Client: The site on UPF0310 protein SGO_1818 from Streptococcus gordonii mixes greasy phenylalanines and methionines with histidines and charges of both signs. How does an 85-residue minibinder cover the greasy parts without burying polar groups unpaired?

The target sequence: MTRFWIGVVSKEHVLRGVEGGFCQVCHGKKAPLNRMKKGDYLLYYSPKYQMNDQEKLQAFTAVGKILDDTAYQVEMFEDFFPFRRDVSYYQPVKDCPIEQIRQHPQWRQYASQLRYGHFEVSKDFFLYVFDQMKVDRSRNN

The starting binder: MPKTSKERYNELAERFAGVSNEEFDRVYQELASLPTVDDVGRLIRSKEPETRAFYIYVLRFLIGDSEPRDPELFDLYRRLLAELQ

The predicted pose of the binder on its target:
Amino acid sequence: MTRFWIGVVSKEHVLRGVEGGFCQVCHGKKAPLNRMKKGDYLLYYSPKYQMNDQEKLQAFTAVGKILDDTAYQVEMFEDFFPFRRDVSYYQPVKDCPIEQIRQHPQWRQYASQLRYGHFEVSKDFFLYVFDQMKVDRSRNN
Amino acid sequence: MPKTSKERYNELAERFAGVSNEEFDRVYQELASLPTVDDVGRLIRSKEPETRAFYIYVLRFLIGDSEPRDPELFDLYRRLLAELQ
């Protein structure tokens, strides 16, 4: 049974993961990654562009599919060893500001869970957000 | 044989595996708001020993977010890590 997940990650970190074909959540923890199975979908919510920014972004910023069942540990920088999972990201996407999804009946529930950093959502909510992130390729100008 | 940097990191990561993202982010923002490396050092050293370890763990993540990495802040991190009991 395919599951759908939100991860709460700054856009800068999301973009590193999109470039590298991986996900990191909850500051590099292993346990949240272990909850996801191969074939599950991950939707990133970014409260800010960078974690130390004062200005808010508050948008959904990436969508990907988890490619295997095994988290692995890397040395990202000297003395920093986060856990990752391999991800196939849907590209191109556009950011979906929360203003565009506030009317969905489950948004209040999920907004209250953002502080957990990684949590499961319904297929209907996932698809509602993802549809608004798709870029119109028929008018590619 | 001395512990590797990976072994030391894993010990802190396991120690704090149960800490919420909200608490992690609060400490991150507190450290990120400080204007100088000396201010970071003073703040962390002012904490009770058990709290100090968590602040050092969060500091490592903050340093990893910087490009290029701040060498003075990394040197502070290494000294603070060595001072842990």

Consultant: We can approach that by comparing each mutant with the baseline, the best design so far. All the structures and binding effects we discuss are computed, and none is measured.

Client: In the starting binder, F24 rests against target H27, Y28 covers target M51 and N52, and R69 forms a salt bridge with target E78. What is your verdict on F24E, Y28L and R69H together?

Consultant: Unfavourable; predicted binding goes down. The binder shifts, with E24 pairing with target K29, H69 meeting target F77 and L28 only grazing target H27. Two backbone hydrogen bonds to K29 disappear. The new charge pair probably cannot repay those bonds and the lost aromatic packing.

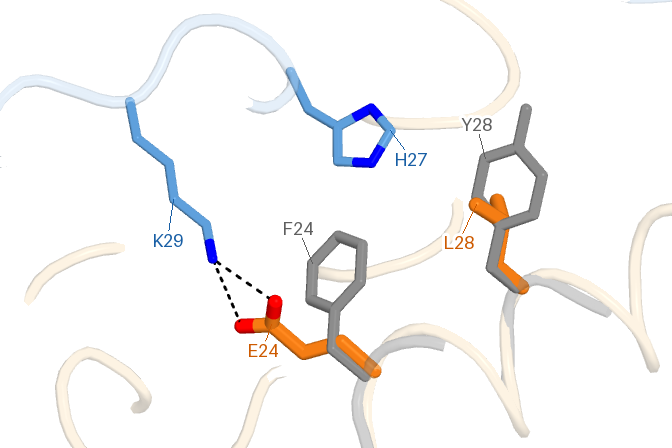
Y28L and F24E near target H27 and K29, with the old binder laid onto the new pose, old side chains gray, new ones orange and target residues blue. Dashes in these pictures mark polar contacts in a single prediction; the discussion ignores those that don't recur across predictions.

Client: Binder Q29 hydrogen-bonds to the backbone of target M51, and F61 sits among target H13, H27, M51 and F80. Would Q29L with F61Q hurt the grip?

Consultant: No, predicted binding holds steady, and the baseline stays. L29 lies against target N52, while Q61 keeps only target F80. The ring at 61 seems dispensable, though new packing elsewhere may compensate.

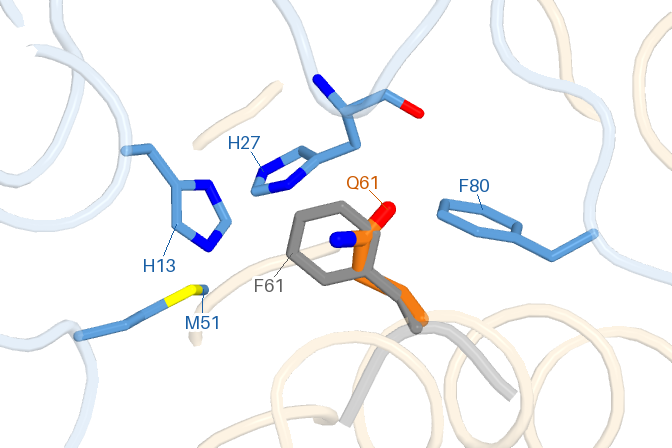
F61Q among target H13, H27, M51 and F80.

Client: Binder V19 bonds through its backbone to target K29, Y28 covers target M51 and N52, and R78 pairs with target E78 and D79. After V19E, Y28W and R78H, how well does it bind?

Consultant: About as well as before, by prediction, so none is kept. E19 retains the backbone bond, W28 covers the same pair, and H78 hydrogen-bonds to target D79. One large aromatic plausibly stands in for another.

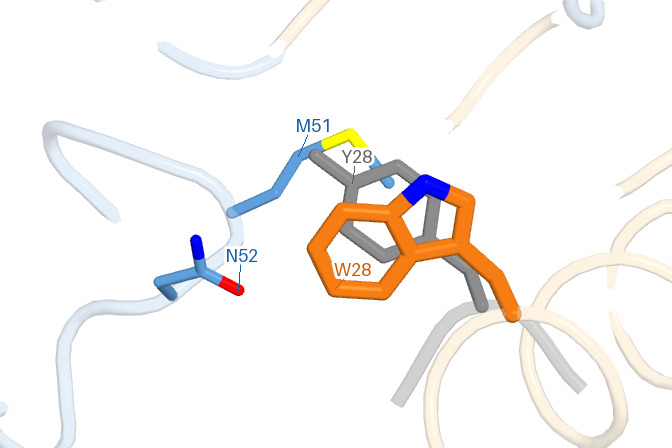
Y28W beside target M51 and N52.

Client: Binder D25 hydrogen-bonds to target H27, and R78 has those two salt bridges. Does D25Q with R78N do anything to binding?

Consultant: Yes, it weakens predicted binding. Q25 hardly reaches target H27, and N78 has no lasting partner. Since the mutant carrying histidine at 78 holds level without the bridges, I suspect the lost H27 bond, but the two effects are not separated.

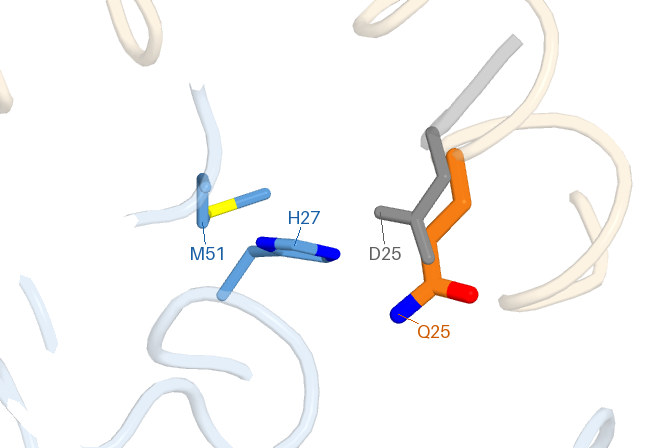
D25Q beside target H27 and M51.

Client: Binder N21 nestles against target C26, H27 and Y116, F61 occupies its histidine-lined spot, and G18 and T36 have no stable contacts. Should the combination G18D, N21H, T36S and F61R be avoided?

Consultant: Yes, computed binding drops. H21 and R61 both hydrogen-bond to target H27 and make other new bonds, while D18 skims target K29 and S36 stays free. Binder D25 loses its own bond to H27, so the newcomers may displace a useful partner.

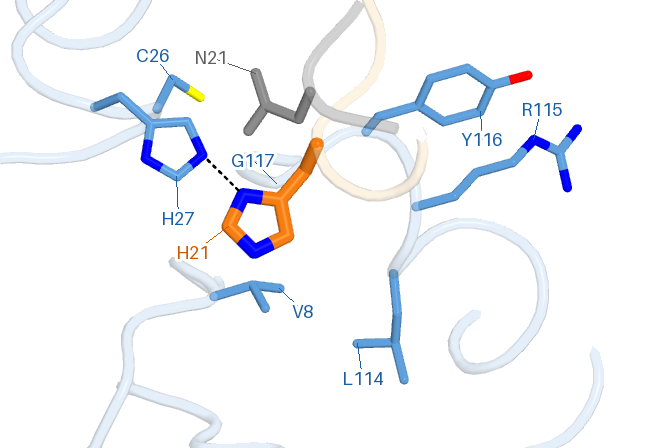
N21H with target V8, C26, H27, L114, R115, Y116 and G117.

Client: Binder N10, D25 and D65 hydrogen-bond to target Q73, H27 and H13 respectively, and R60 to the backbone of target E78 and D79. Would a mutant with N10D, D25H, R60N and D65Q bind better or worse?

Consultant: Worse than the baseline, as modelled. D10, H25 and Q65 keep their partners, and Q65 adds target R16 and M51. However, N60 loses the backbone bonds, probably because asparagine lacks the reach and charge that suit this acidic loop.

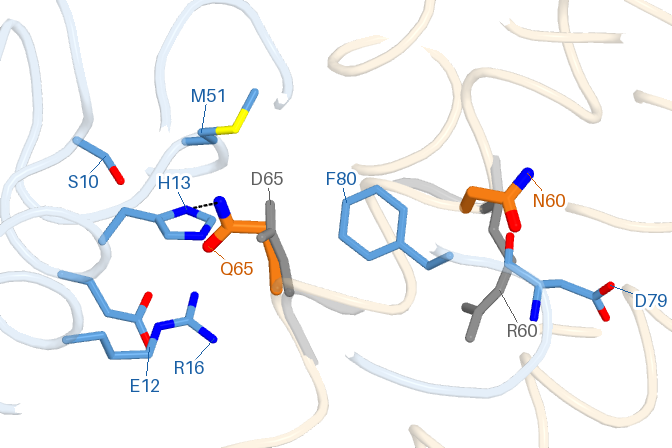
D65Q and R60N with target S10, E12, H13, R16, M51, D79 and F80.

Client: Binder N10 bonds to target Q73, F24 and F61 both touch target H27, and G64 brushes target F77. How do you judge N10R, F24S, F61I and G64T?

Consultant: Very unfavourable; predicted binding falls sharply. No reliable bound arrangement emerges, so contacts cannot explain it. Removing two aromatic rings at once is one possible cause.

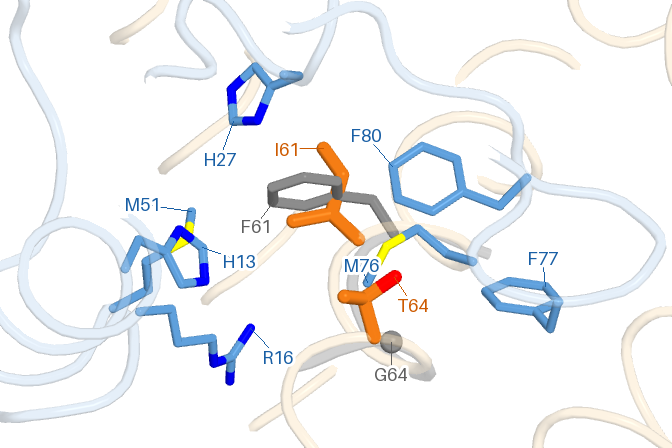
F61I and G64T with target H13, R16, H27, M51, M76, F77 and F80.

Client: Binder K6 lies along target Q73 and F81, while P68 has no regular partner. Would K6L with P68Y loosen the hold?

Consultant: No, it is predicted to improve greatly, and this becomes the baseline. L6 rests on target F81 and Y68 on target R16. Binder R8 gains a salt bridge with target D79, although R60 and R69 lose bonds to target E78. Leucine plausibly suits the nonpolar ring, and tyrosine offers arginine a broad face, but neither earns the credit alone.

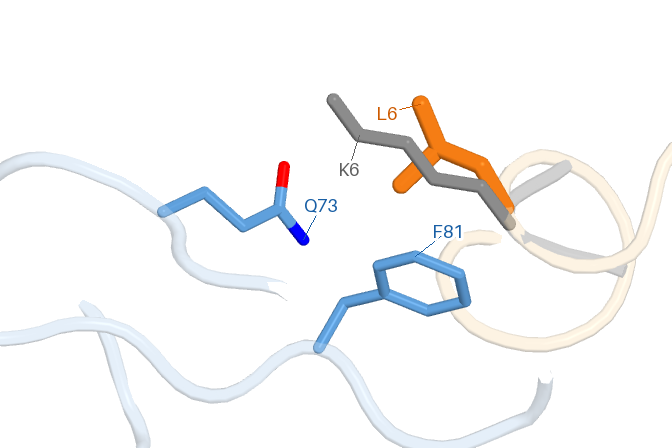
K6L beside target Q73 and F81.

Client: Now binder Y28 covers target M51 and N52, F61 touches target H27 and F80, G64 grazes target R16 and F77, and Q85 grazes target D79. How does it bind after Y28T, F61L, G64M and Q85K?

Consultant: About as well as before, the prediction says, so the baseline stands. T28 keeps only target M51, and L61 keeps both partners. M64 reaches target H13, M76 and F80, and K85 pairs with target D79. These gains may offset the smaller side chain at 28.

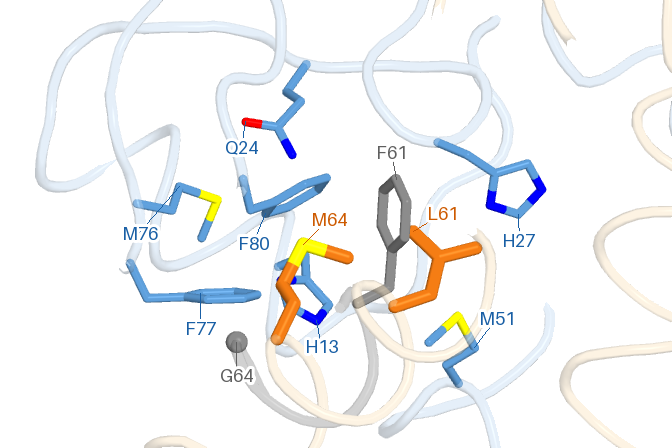
G64M and F61L with target H13, Q24, H27, M51, M76, F77 and F80.

Client: With binder Y28 on target M51 and N52, and Y68 on target R16, do Y28M and Y68D make any difference?

Consultant: Yes, they weaken modelled binding. M28 holds target M51 alone, and D68 forms a salt bridge with target R16. Apparently that charge pair does not make up for losing two tyrosine surfaces.

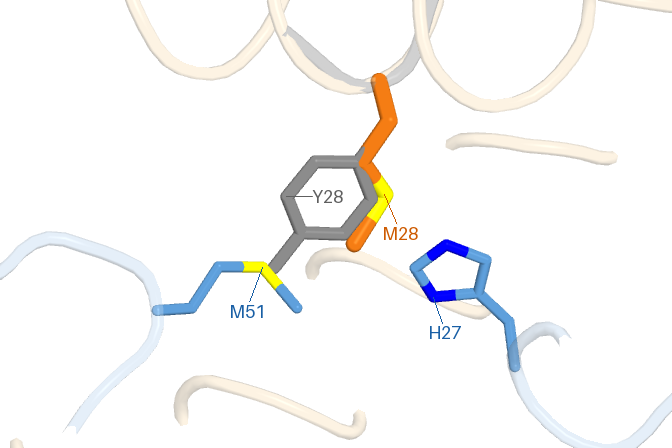
Y28M near target H27 and M51, with the old binder laid onto the new pose.

Client: Binder L6 touches target F81, and N21 hydrogen-bonds to the backbone of target Y116. Should I steer clear of L6K with N21D?

Consultant: Yes, predicted binding drops. K6 lies along target Q73 and F81 again, and D21 touches target C26 and H27 without the Y116 bond. Aspartate lacks asparagine's side-chain hydrogen-bond donor, which may matter, but so may losing the leucine.

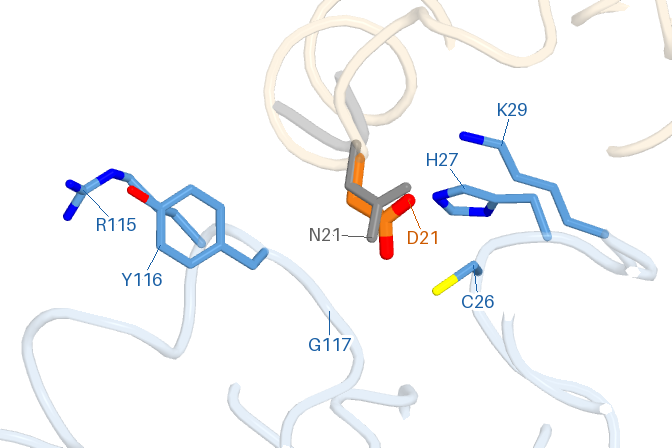
N21D with target C26, H27, K29, R115, Y116 and G117.

Client: Binder S5 touches target E78 and F81 and bonds to target D79. Q29 bonds to the backbone of target M51, and binder R79 has no steady partner. Is a mutant with S5P, Q29A and R79K better or worse?

Consultant: Slightly better in predicted binding, and all three join the baseline. P5 leans on target F81, A29 just brushes target N52, and K79 remains free. With hydrogen bonds lost, the contacts do not explain the gain.

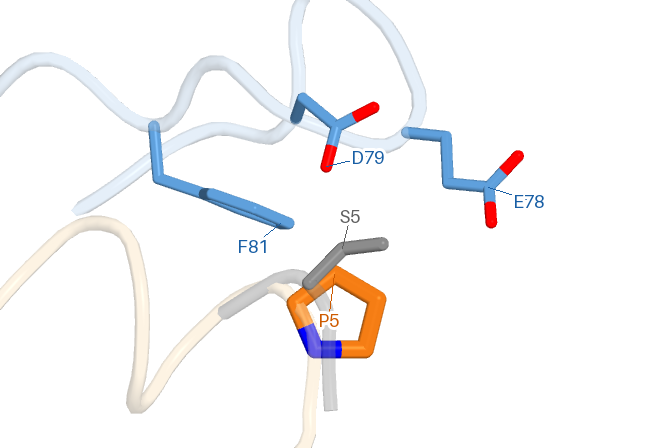
S5P beside target E78, D79 and F81.

Client: Binder A17 bonds through its backbone to target K29, N21 bonds to target Y116, F61 touches target H27 and F80, and Y68 covers target R16. Your verdict on A17S, N21D, F61Y and Y68G?

Consultant: Unfavourable; computed binding goes down. S17 keeps its bond, and Y61 adds hydrogen bonds to target Q24 and the backbone of target H27 and G28. But D21 loses the Y116 bond and G68 leaves R16, losses that likely outweigh the additions.

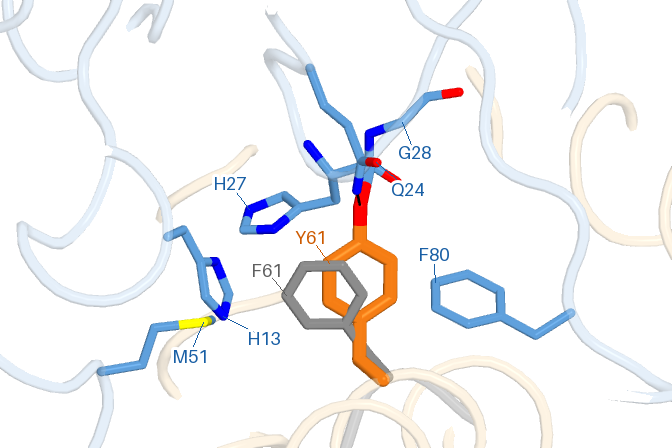
F61Y with target H13, Q24, H27, G28, M51 and F80.

Client: Binder F61 touches target H27 and F80, R78 now rests on target F77, and E30 and A82 lack stable contacts. Would E30R, F61E, R78K and A82K hurt the grip?

Consultant: No, they slightly improve the predicted grip, and all four carry forward. E61 lies against target H13, H27 and F80 and hydrogen-bonds to H27. K82 pairs with target E78, K78 stays on target F77, and R30 is free. Either new polar pairing could be helping.

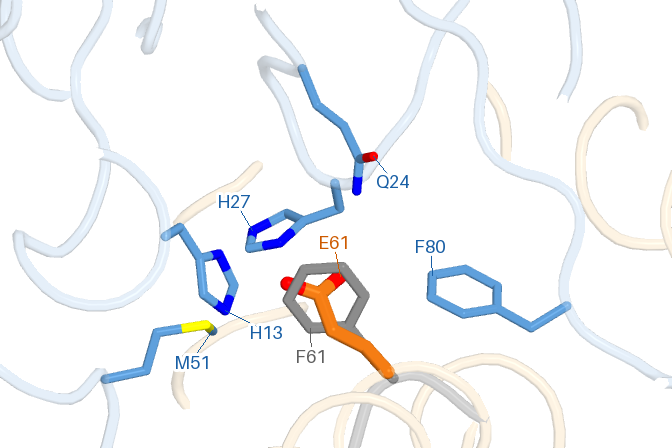
F61E with target H13, Q24, H27, M51 and F80.

Client: Binder N21 touches target C26 and bonds to target Y116, while E48 and E50 make no lasting contact. After N21E, E48D and E50D, how well does it bind?

Consultant: It is expected to bind about as before, so the baseline is unchanged. E21 trades the Y116 bond for a hydrogen bond to target H27 and a salt bridge with target K29, seemingly an even exchange. D48 and D50 remain unengaged.

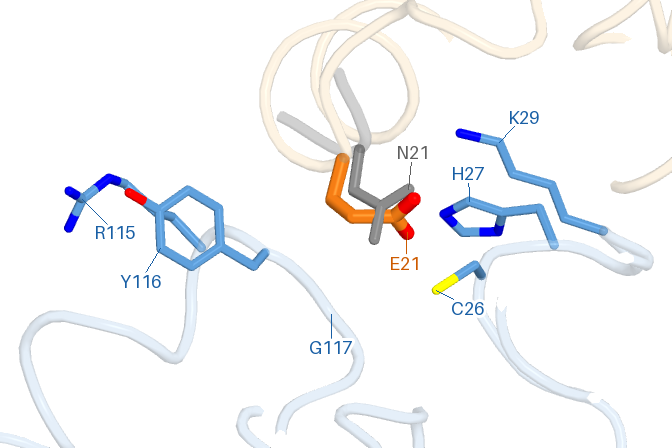
N21E with target C26, H27, K29, R115, Y116 and G117.

Client: Binder R8 pairs with target D79, V19 bonds through its backbone to target K29, and Y28 covers target M51 and N52. Do R8N, V19W and Y28T affect binding at all?

Consultant: Yes, they are predicted to weaken it. W19 keeps the backbone bond, but N8 loses target D79 and T28 loses target N52. The earlier Y28T mutant absorbs both losses, perhaps because it adds contacts at 64 and 85 that this one lacks.

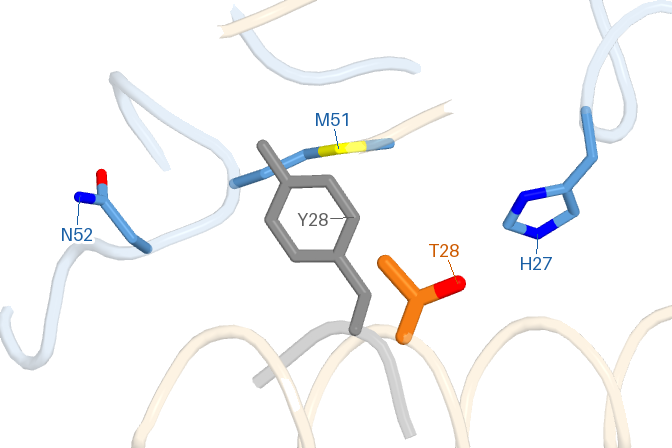
Y28T beside target H27, M51 and N52.

Client: Which design comes out best overall?

Consultant: The one carrying S5P, K6L, Q29A, E30R, F61E, P68Y, R78K, R79K and A82K. It is predicted to bind far better than the start, with a confidently modelled interface.

Its sequence: MPKTPLERYNELAERFAGVSNEEFDRVYARLASLPTVDDVGRLIRSKEPETRAFYIYVLRELIGDSEYRDPELFDLYKKLLKELQ

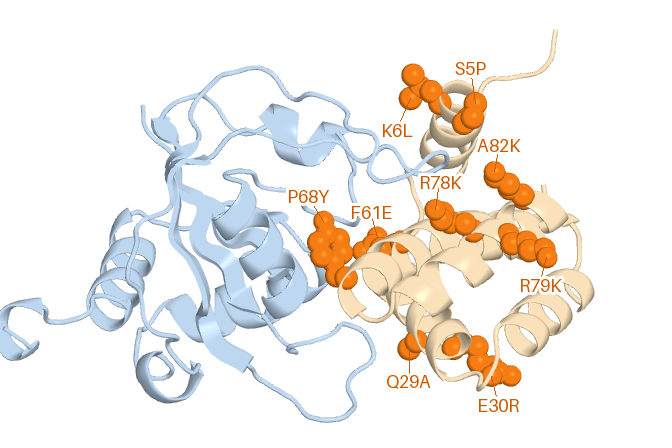
The whole final complex, with the target pale blue, the binder pale orange and side chains that differ from the start as orange spheres.

Client: So what does this target want from a binder?

Consultant: The predictions favour covering its phenylalanines with nonpolar surface: binder P5, L6 and Y9 on target F81, and binder I63, F74 and L81 on target F77. Long, positive side chains at binder 8, 60 and 82 engage the neighbouring target E78 and D79. Leucine at 6 and tyrosine at 68, the latter against target R16, together bring the largest predicted gain.

Around target H27, they favour binder F24 for packing and D25 and E61 for hydrogen bonds, although 61 also tolerates glutamine or leucine. Binder N21 holds the backbone of target Y116, the backbone at 17 and 19 holds target K29, and a large aromatic at 28 spans target M51 and N52. Binder D65 and R69 pair with target R16 and E12 respectively.

They disfavour stripping several aromatics at once, shortening binder R60, replacing D25 or Y68, and putting aspartate or histidine at 21. Every mutant combines substitutions, so each preference at a single position remains an inference.